Student: How does a binder cover a greasy helical surface while accommodating the acidic and basic side chains around it? That is the problem at this site on the chaperone modulatory protein CbpM, from Alphaproteobacteria.

The target is: MTQVFTLTETVSQITRLTEIRLSAYIEAEAVTPAQSESGPLFDRADLARLDLLCELDDLYDLGPDGLAVLISVLDQLHSARADRQALLDAISTEPPEVRARIAAALIAGDGEPEGET

The starting minibinder, 93 residues long, is: SSKKDLKKILKFAYKIMKKGKKGIKEKEKKKIKELVKKYFGDEEKYINMSDKELDKLEEKYYKELLKTDDPDEKLRLLIKIVLLVLLKIAKNN

Structure prediction before any mutation:
């Protein structure tokens, strides 16, 4: 049971967040919400990340370039690893042709370890 | 100030990360090592770490970053994390 939040709910939950800031974070891939017919959906981990990013941006006045670097570093450490594991778990139940297509996309982003177990 | 240091390091990191696999100049590698020595107090220990060891250290600092409420400690941890990422890039180029 995962609680999800719409864009409007997410902005209302985080005092320092605006729709403009949220759009910038999505474009930079600092947060990767699930997509739905009613727009992006955010989980609690997304909200925690957004709260941190807003705090750091406010405290240090990083600007777009500084924030982009920070987001890239954070992605290397956490959300990319977590997202990769969730994808691998979901992939394990898919048909072979779907798995092959997804694996090709993940290889471009360093998906699965080569060969050794 | 430490805020100025973060901004300078992030500008520098941006340049390094934009170059990606094109390779880093020797003066940039030297600057990374100087910054590691400045903020960690030791250069050789970290240069000799494997990528896996550096990843674990980065993860440790990130977990501390999430737990601390002190803005100065957050800033110090952010600088350290960025420098470890840069060091990993410098070692592999």
């Amino acid at each position: 049971m995962t609680q999800v939040f719409t864009l409007t709910e997410t902005v209302s939950q985080i005092t320092r967040l605006t729709e403009i800031r949220l759009s910038a974070y999505i474009e930079a891939e600092a947060v990767t919400p699930a997509q739905s017919e009613s727009g992006p959906l955010f989980d609690r981990a997304d909200l925690a990340r957004l709260d941190l990013l807003c705090e750091l941006d406010d405290l240090y006045d990083l600007g777009p370039d500084g924030l982009a670097v920070l987001i890239s570093v954070l992605d290397q450490l956490h959300s990319a690893r977590a997202d990769r594991q969730a994808l691998l778990d979901a992939i394990s139940t898919e048909p072979p042709e779907v798995r092959a297509r997804i694996a090709a996309a993940l290889i471009a982003g360093d998906g699965e370890p080569e060969g050794e177990t | 100030s430490s805020k100025k240091d973060l901004k300078k390091i992030l500008k520098f990191a941006y340049k390094i990360m934009k170059k990606g696999k094109k390779g880093i100049k020797e003066k940039e590698k030297k600057k990374i090592k100087e910054l590691v020595k400045k903020y960690f107090g030791d250069e050789e220990k970290y240069i000799n770490m494997s990528d896996k060891e550096l990843d674990k250290l980065e993860e440790k600092y990130y977990k501390e970053l999430l737990k601390t409420d002190d803005p100065d400690e957050k800033l110090r941890l952010l600088i350290k994390i960025v420098l470890l990422v840069l060091l990993k890039i410098a070692k592999n180029n």

Tutor: Every structure and effect here comes from computer prediction, with no lab measurement. Each design makes substitutions in the parent, the best binder so far, and is compared with it.

Student: Are lysines in place of Asp55 and Glu59, with phenylalanine in place of Leu78, expected to enhance or reduce affinity?

Tutor: Expected to reduce it. In the parent, Leu78 rests against target Tyr60, Glu59 only grazes the target, and Asp55 makes no lasting contact. This design has no reliable pose, so the cause is unclear.

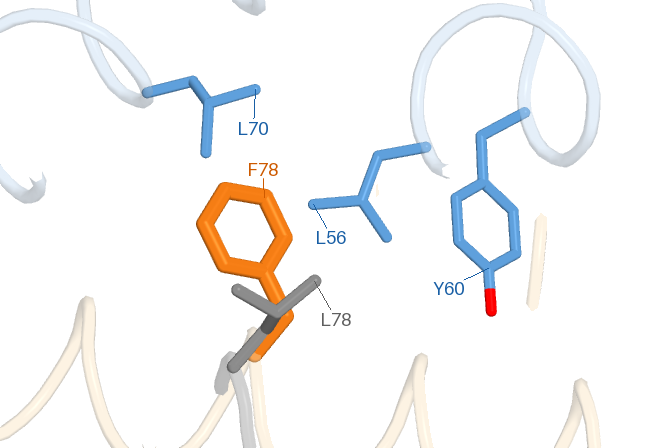
Phenylalanine in place of Leu78, with the old side chain gray, the new one orange, and target Leu56, Tyr60 and Leu70 blue. The close-ups each come from a single predicted structure, whose polar contacts are dashed; the discussion ignores those that don't recur across predictions.

Student: Does aspartate in place of Lys8, with valine in place of Tyr14, strengthen binding?

Tutor: No, predicted binding gets weaker. Lys8 has no steady partner, but Tyr14 lies against target Asp65 and Val69. Valine may be too short to reach them, though its placement is uncertain.

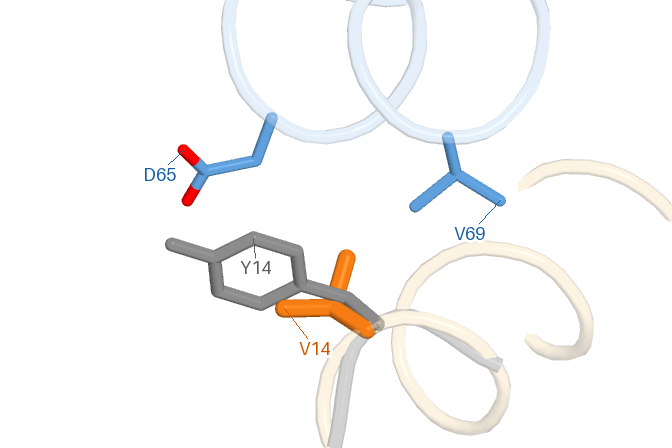
Valine in place of Tyr14, overlaid on the parent's pose beside target Asp65 and Val69.

Student: Would you expect valine in place of Tyr14, with methionine in place of Glu59, to loosen the hold?

Tutor: Yes, it loosens in the prediction. Again no dependable pose emerges. Suspicion falls on the repeated loss of the Tyr14 ring, but neither substitution is isolated.

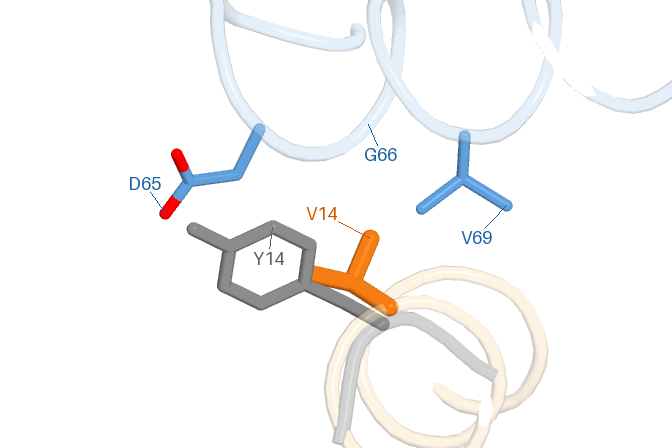
Valine in place of Tyr14, overlaid on the parent's pose beside target Asp65, Gly66 and Val69.

Student: How does affinity respond to phenylalanine in place of Leu6, aspartate in place of Met17 and methionine in place of Leu75?

Tutor: It is expected to fall. Both parent leucines touch target Tyr60, and Met17 brushes target Val69. Disturbed packing or a charge beside nonpolar surface could hurt, but the new arrangement is unresolved.

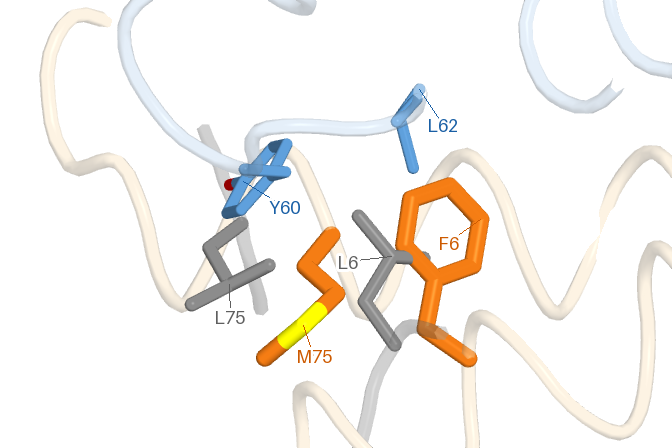
Phenylalanine in place of Leu6 and methionine in place of Leu75, with target Tyr60 and Leu62.

Student: Does valine in place of Tyr14 strengthen the hold alongside isoleucine in place of Lys74?

Tutor: No, modelled binding weakens. The parent's Lys74 lies against target Glu55, so both substitutions alter contact residues, and neither replacement can be placed reliably. Valine at 14 has now lost with three different companions.

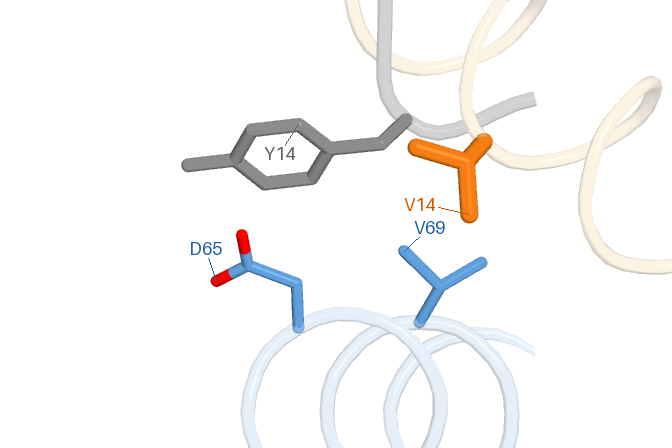
Valine in place of Tyr14, with target Asp65 and Val69.

Student: Would isoleucine in place of Leu10, with lysine in place of Glu59, loosen the hold?

Tutor: No, the predicted hold is about unchanged, and the parent stays. Leu10 covers target Gly66 and Val69. Isoleucine might do similar work, though there is no trustworthy pose to show it.

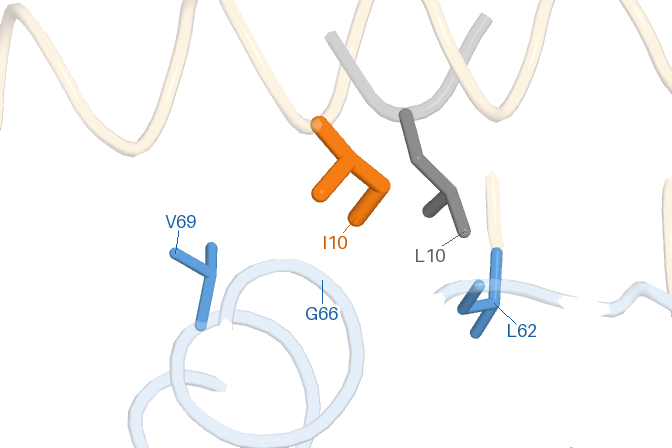
Isoleucine in place of Leu10, with target Leu62, Gly66 and Val69.

Student: Is methionine in place of Leu10, with leucine in place of Tyr62, affinity-enhancing or affinity-reducing?

Tutor: Expected to be enhancing, so both carry forward. Met10 still covers target Gly66 and Val69, while binder Leu62 keeps target Leu74 and Leu77 but gives up His78. The binder shifts, bringing its Met17 and Val82 onto target Val69 and its Lys52 against target Asp110, while its Leu78 leaves target Tyr60. The gain may come from this reseating.

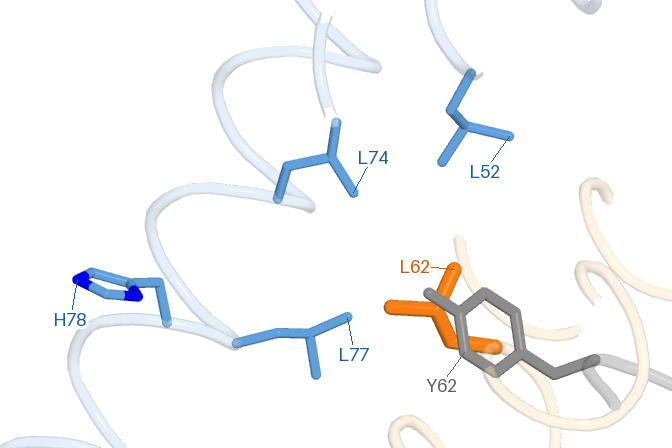
Leucine in place of Tyr62, with target Leu52, Leu74, Leu77 and His78.

Student: Do methionine in place of Glu59 and tyrosines in place of Leu62 and Leu65 strengthen binding?

Tutor: Yes, predicted binding strengthens greatly, and this becomes the parent. Position 59 trades a salt bridge with target Arg81 for packing against target Leu77, Ala80 and Arg81. The restored Tyr62 spans target Leu74, Leu77, His78 and Arg81. Tyr65 reaches target Leu74, where leucine only skimmed target Leu52.

The pose shifts again, and binder Tyr14 gains a hydrogen bond to the backbone of target Ala28. Broader coverage of the target helix plausibly helps, but the substitutions share the credit.

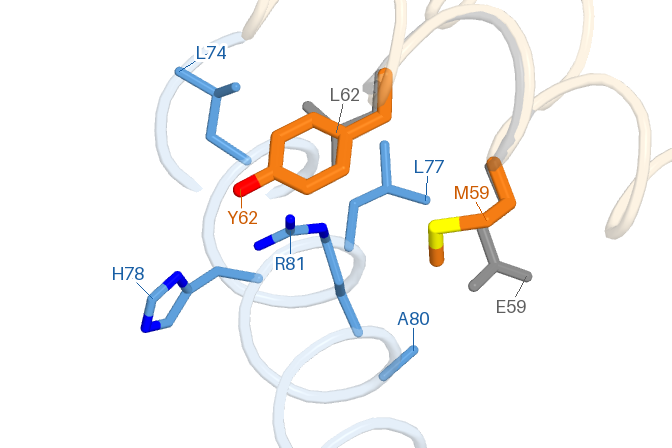
Tyrosine in place of Leu62 and methionine in place of Glu59, with the old binder overlaid on the new pose beside target Leu74, Leu77, His78, Ala80 and Arg81.

Student: Would you expect leucine in place of Met10, with isoleucine in place of Lys74, to loosen the hold?

Tutor: Yes, the modelled hold loosens sharply. Leu10 keeps methionine's partners and adds target Leu70, and Ile74 settles against target Tyr60, which lysine hardly reached. Despite these and other gains, binder Tyr14 loses target Ala28 and Ala68, and binder Ala13 leaves target Val69. Extra packing in one place may cost more elsewhere.

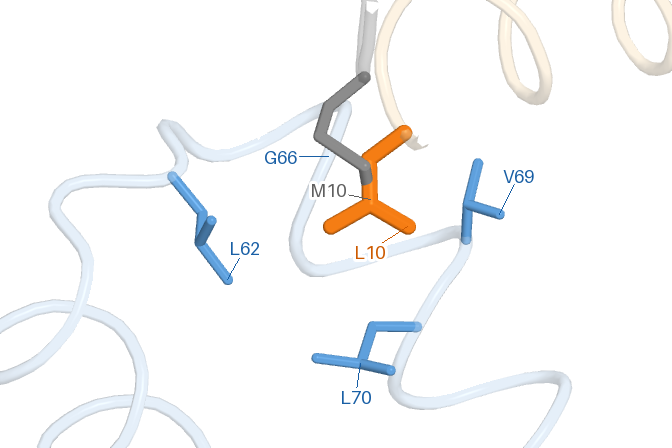
Leucine in place of Met10, with target Leu62, Gly66, Val69 and Leu70.

Student: Does valine in place of Ser2, with isoleucine in place of Lys74, raise or lower affinity?

Tutor: It is expected to lower it greatly. No reliable pose shows why. Ser2 has no steady target contact, so the recurring isoleucine is the likelier suspect.

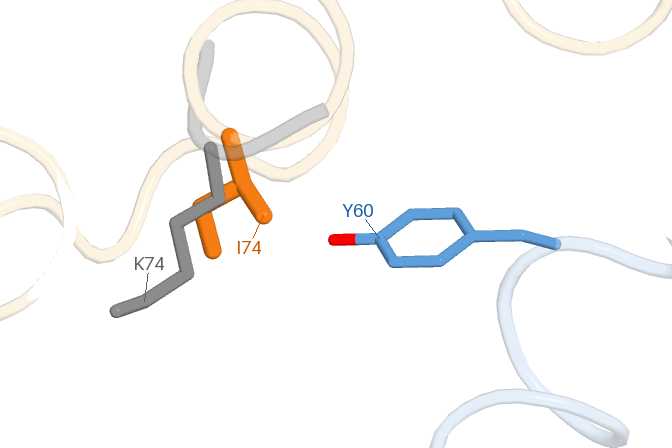
Isoleucine in place of Lys74, overlaid on the parent's pose beside target Tyr60.

Student: Does phenylalanine in place of Leu6, with valine in place of Ile81, strengthen binding?

Tutor: No, computed binding gets much weaker. Ile81 sits against target Val73 and Leu77, while Leu6 just grazes target Leu62. Valine could leave a gap, or phenylalanine could crowd its neighbours; the structure is too uncertain to say.

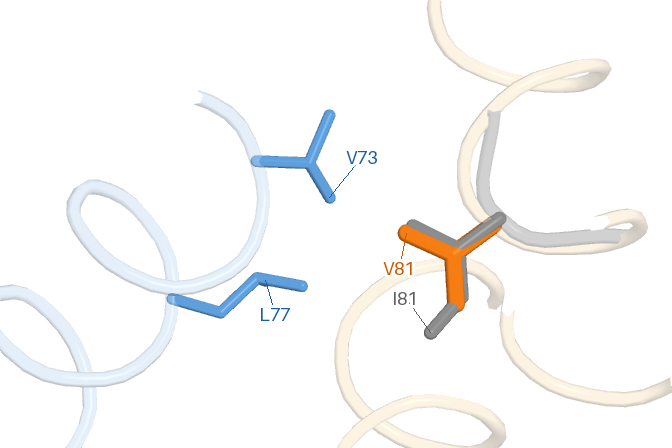
Valine in place of Ile81, overlaid on the parent's pose beside target Val73 and Leu77.

Student: Would leucine in place of Lys7, with phenylalanine in place of Tyr62, loosen the hold?

Tutor: Yes, a large loosening is predicted. The design removes Lys7's salt bridge to target Asp61 and the hydroxyl of a ring lying against target His78 and Arg81. Either loss could matter, and no firm pose separates them.

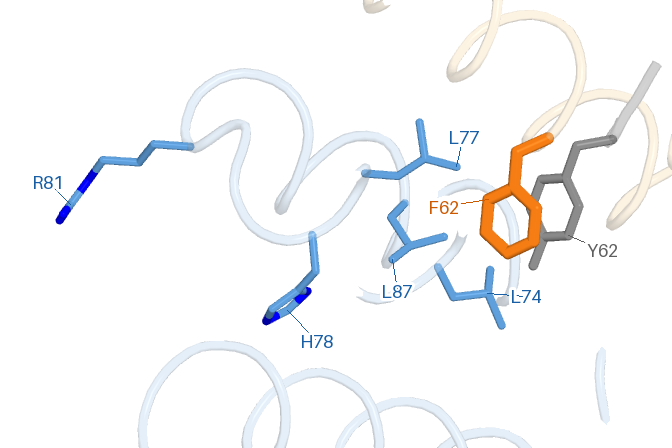
Phenylalanine in place of Tyr62, with target Leu74, Leu77, His78 and Arg81.

Student: Is lysine in place of Tyr14, with isoleucine in place of Leu78, enhancing or reducing?

Tutor: Expected to be strongly reducing. Lys14 keeps the hydrogen bond to target Ala28 and adds a salt bridge with target Asp65, but loses target Ala68. Ile78 touches target Leu70 and Leu74, as leucine did. Such similar contacts hardly explain the drop, though a charge pair may be a poor exchange for a broad ring.

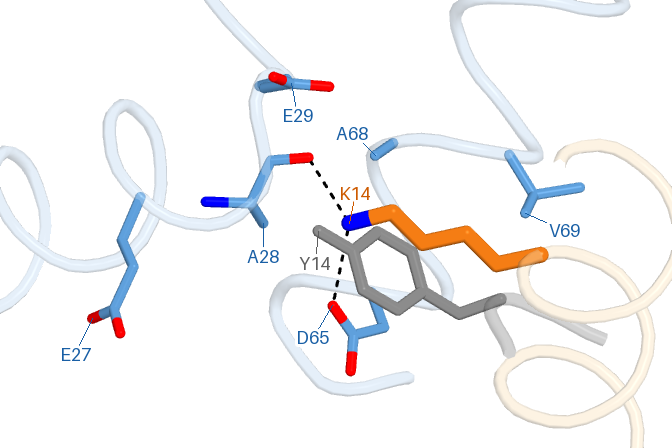
Lysine in place of Tyr14, with target Ala28, Asp65, Ala68 and Val69.

Student: Does leucine in place of Met10, with glutamate in place of Lys63, strengthen the hold?

Tutor: Yes, it strengthens predicted binding, and both carry forward. Lys63 puts a positive charge near target Arg84, whereas glutamate forms salt bridges with target Arg81 and Arg84. Leu10 again adds target Leu70, while binder Lys7 loses its bridge to target Asp61. Turning repulsion into attraction is the likely benefit, though it isn't isolated. Leu10 is evidently tolerated, which casts more suspicion on Ile74 in their earlier pairing.

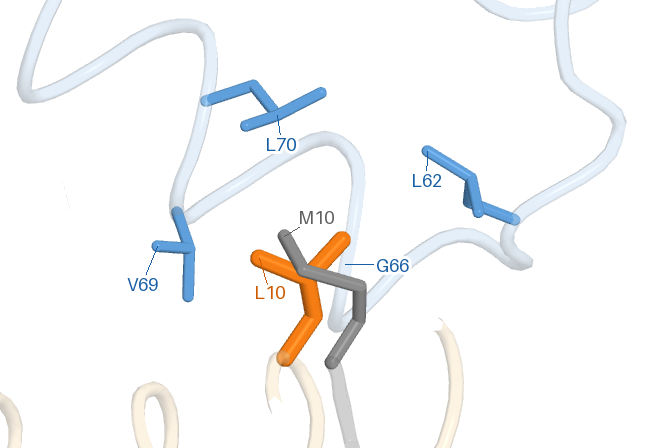
Leucine in place of Met10, with target Leu62, Gly66, Val69 and Leu70.

Student: Would you expect isoleucine in place of Lys74, with asparagine in place of Leu77, to loosen the hold?

Tutor: Yes, the computed hold loosens. Binder position 77 has no steady target contact before or after, although asparagine could destabilize its helix. Ile74 again meets target Tyr60, and again the binder loses Ala13's packing and Tyr14's hydrogen bond, suggesting the same unfavorable trade.

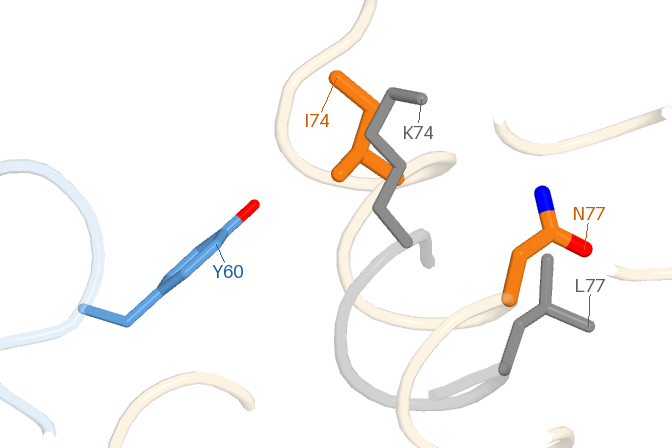
Isoleucine in place of Lys74 and asparagine in place of Leu77, with target Tyr60.

Student: Do tyrosine in place of Lys7, arginine in place of Glu58 and aspartate in place of Glu63 enhance or reduce affinity?

Tutor: A large reduction is expected. Local contacts don't explain it: position 7 still touches target Leu62, 58 still skims target Leu77, and 63 still pairs with both arginines. Some packing is gained elsewhere, but binder Lys3 and Tyr14 lose their hydrogen bonds to the target backbone and Ala13 leaves target Val69, which may matter more.

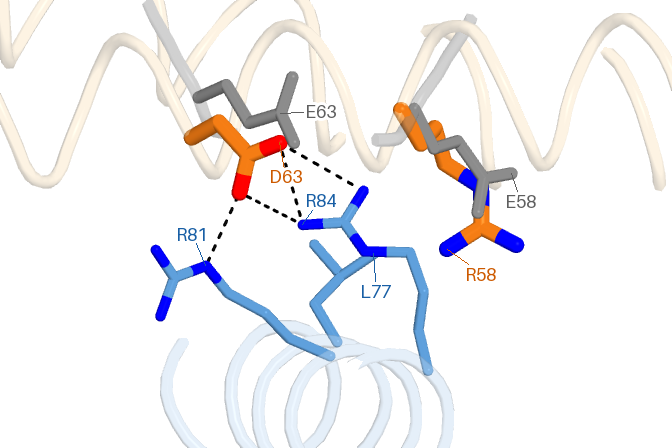
Aspartate in place of Glu63 and arginine in place of Glu58, with target Leu77, Arg81 and Arg84.

Student: Does arginine in place of Lys33, with glutamine in place of Glu53, strengthen binding?

Tutor: No, predicted binding stays roughly where it was, and the parent is kept. Neither position steadily touches the target before or after, which fits the result.

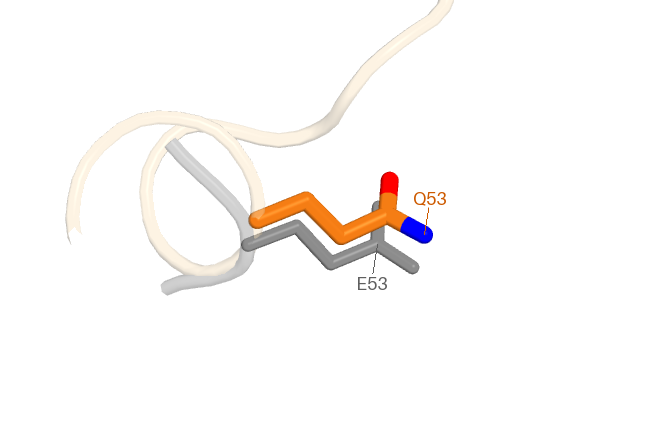
Glutamine in place of Glu53, with no target residue close enough to draw.

Student: Which design comes out best overall?

Tutor: The one with methionine in place of Glu59, glutamate in place of Lys63 and tyrosine in place of Leu65, with Leu10 and Tyr62 restored. It is predicted to bind far better than the start, and its interface is modelled with confidence.

Its sequence is: SSKKDLKKILKFAYKIMKKGKKGIKEKEKKKIKELVKKYFGDEEKYINMSDKELDKLEMKYYEEYLKTDDPDEKLRLLIKIVLLVLLKIAKNN

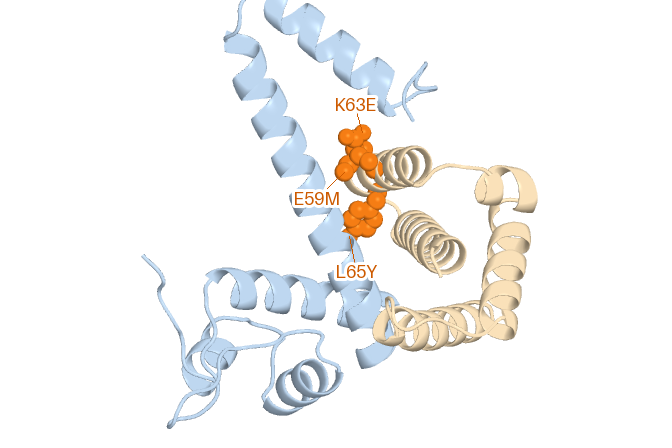
The whole final complex, with the target pale blue, the binder pale orange, and side chains that differ from the start as orange spheres.

Student: So what does this target want from a binder?

Tutor: The predictions favor broad nonpolar coverage with matched charges at the edge. On the binder's first helix, Leu10, Ala13, Tyr14 and Met17 surround target Val69. Leucine or methionine can serve at 10, while tyrosine at 14 offers both a ring and a hydrogen bond.

On the fourth helix, they favor methionine at 59 and tyrosines at 62 and 65, covering the target from Leu74 to Arg81, with glutamate at 63 facing target Arg81 and Arg84. On the fifth, aliphatic Leu75, Leu78, Ile81 and Val82 complete the packing. At the rim, binder Lys18 and Lys56 pair with target Glu29 and Asp110, though neither was varied.

The predictions most consistently disfavor replacing Tyr14 with valine or lysine and putting isoleucine at 74. Phenylalanine at 6, 62 or 78 and valine at 81 also appear only in losing designs. All of these come with other substitutions, so the blame is inferred. Avoid judging a substitution by its own new contacts, since the modelled interface can lose others far away.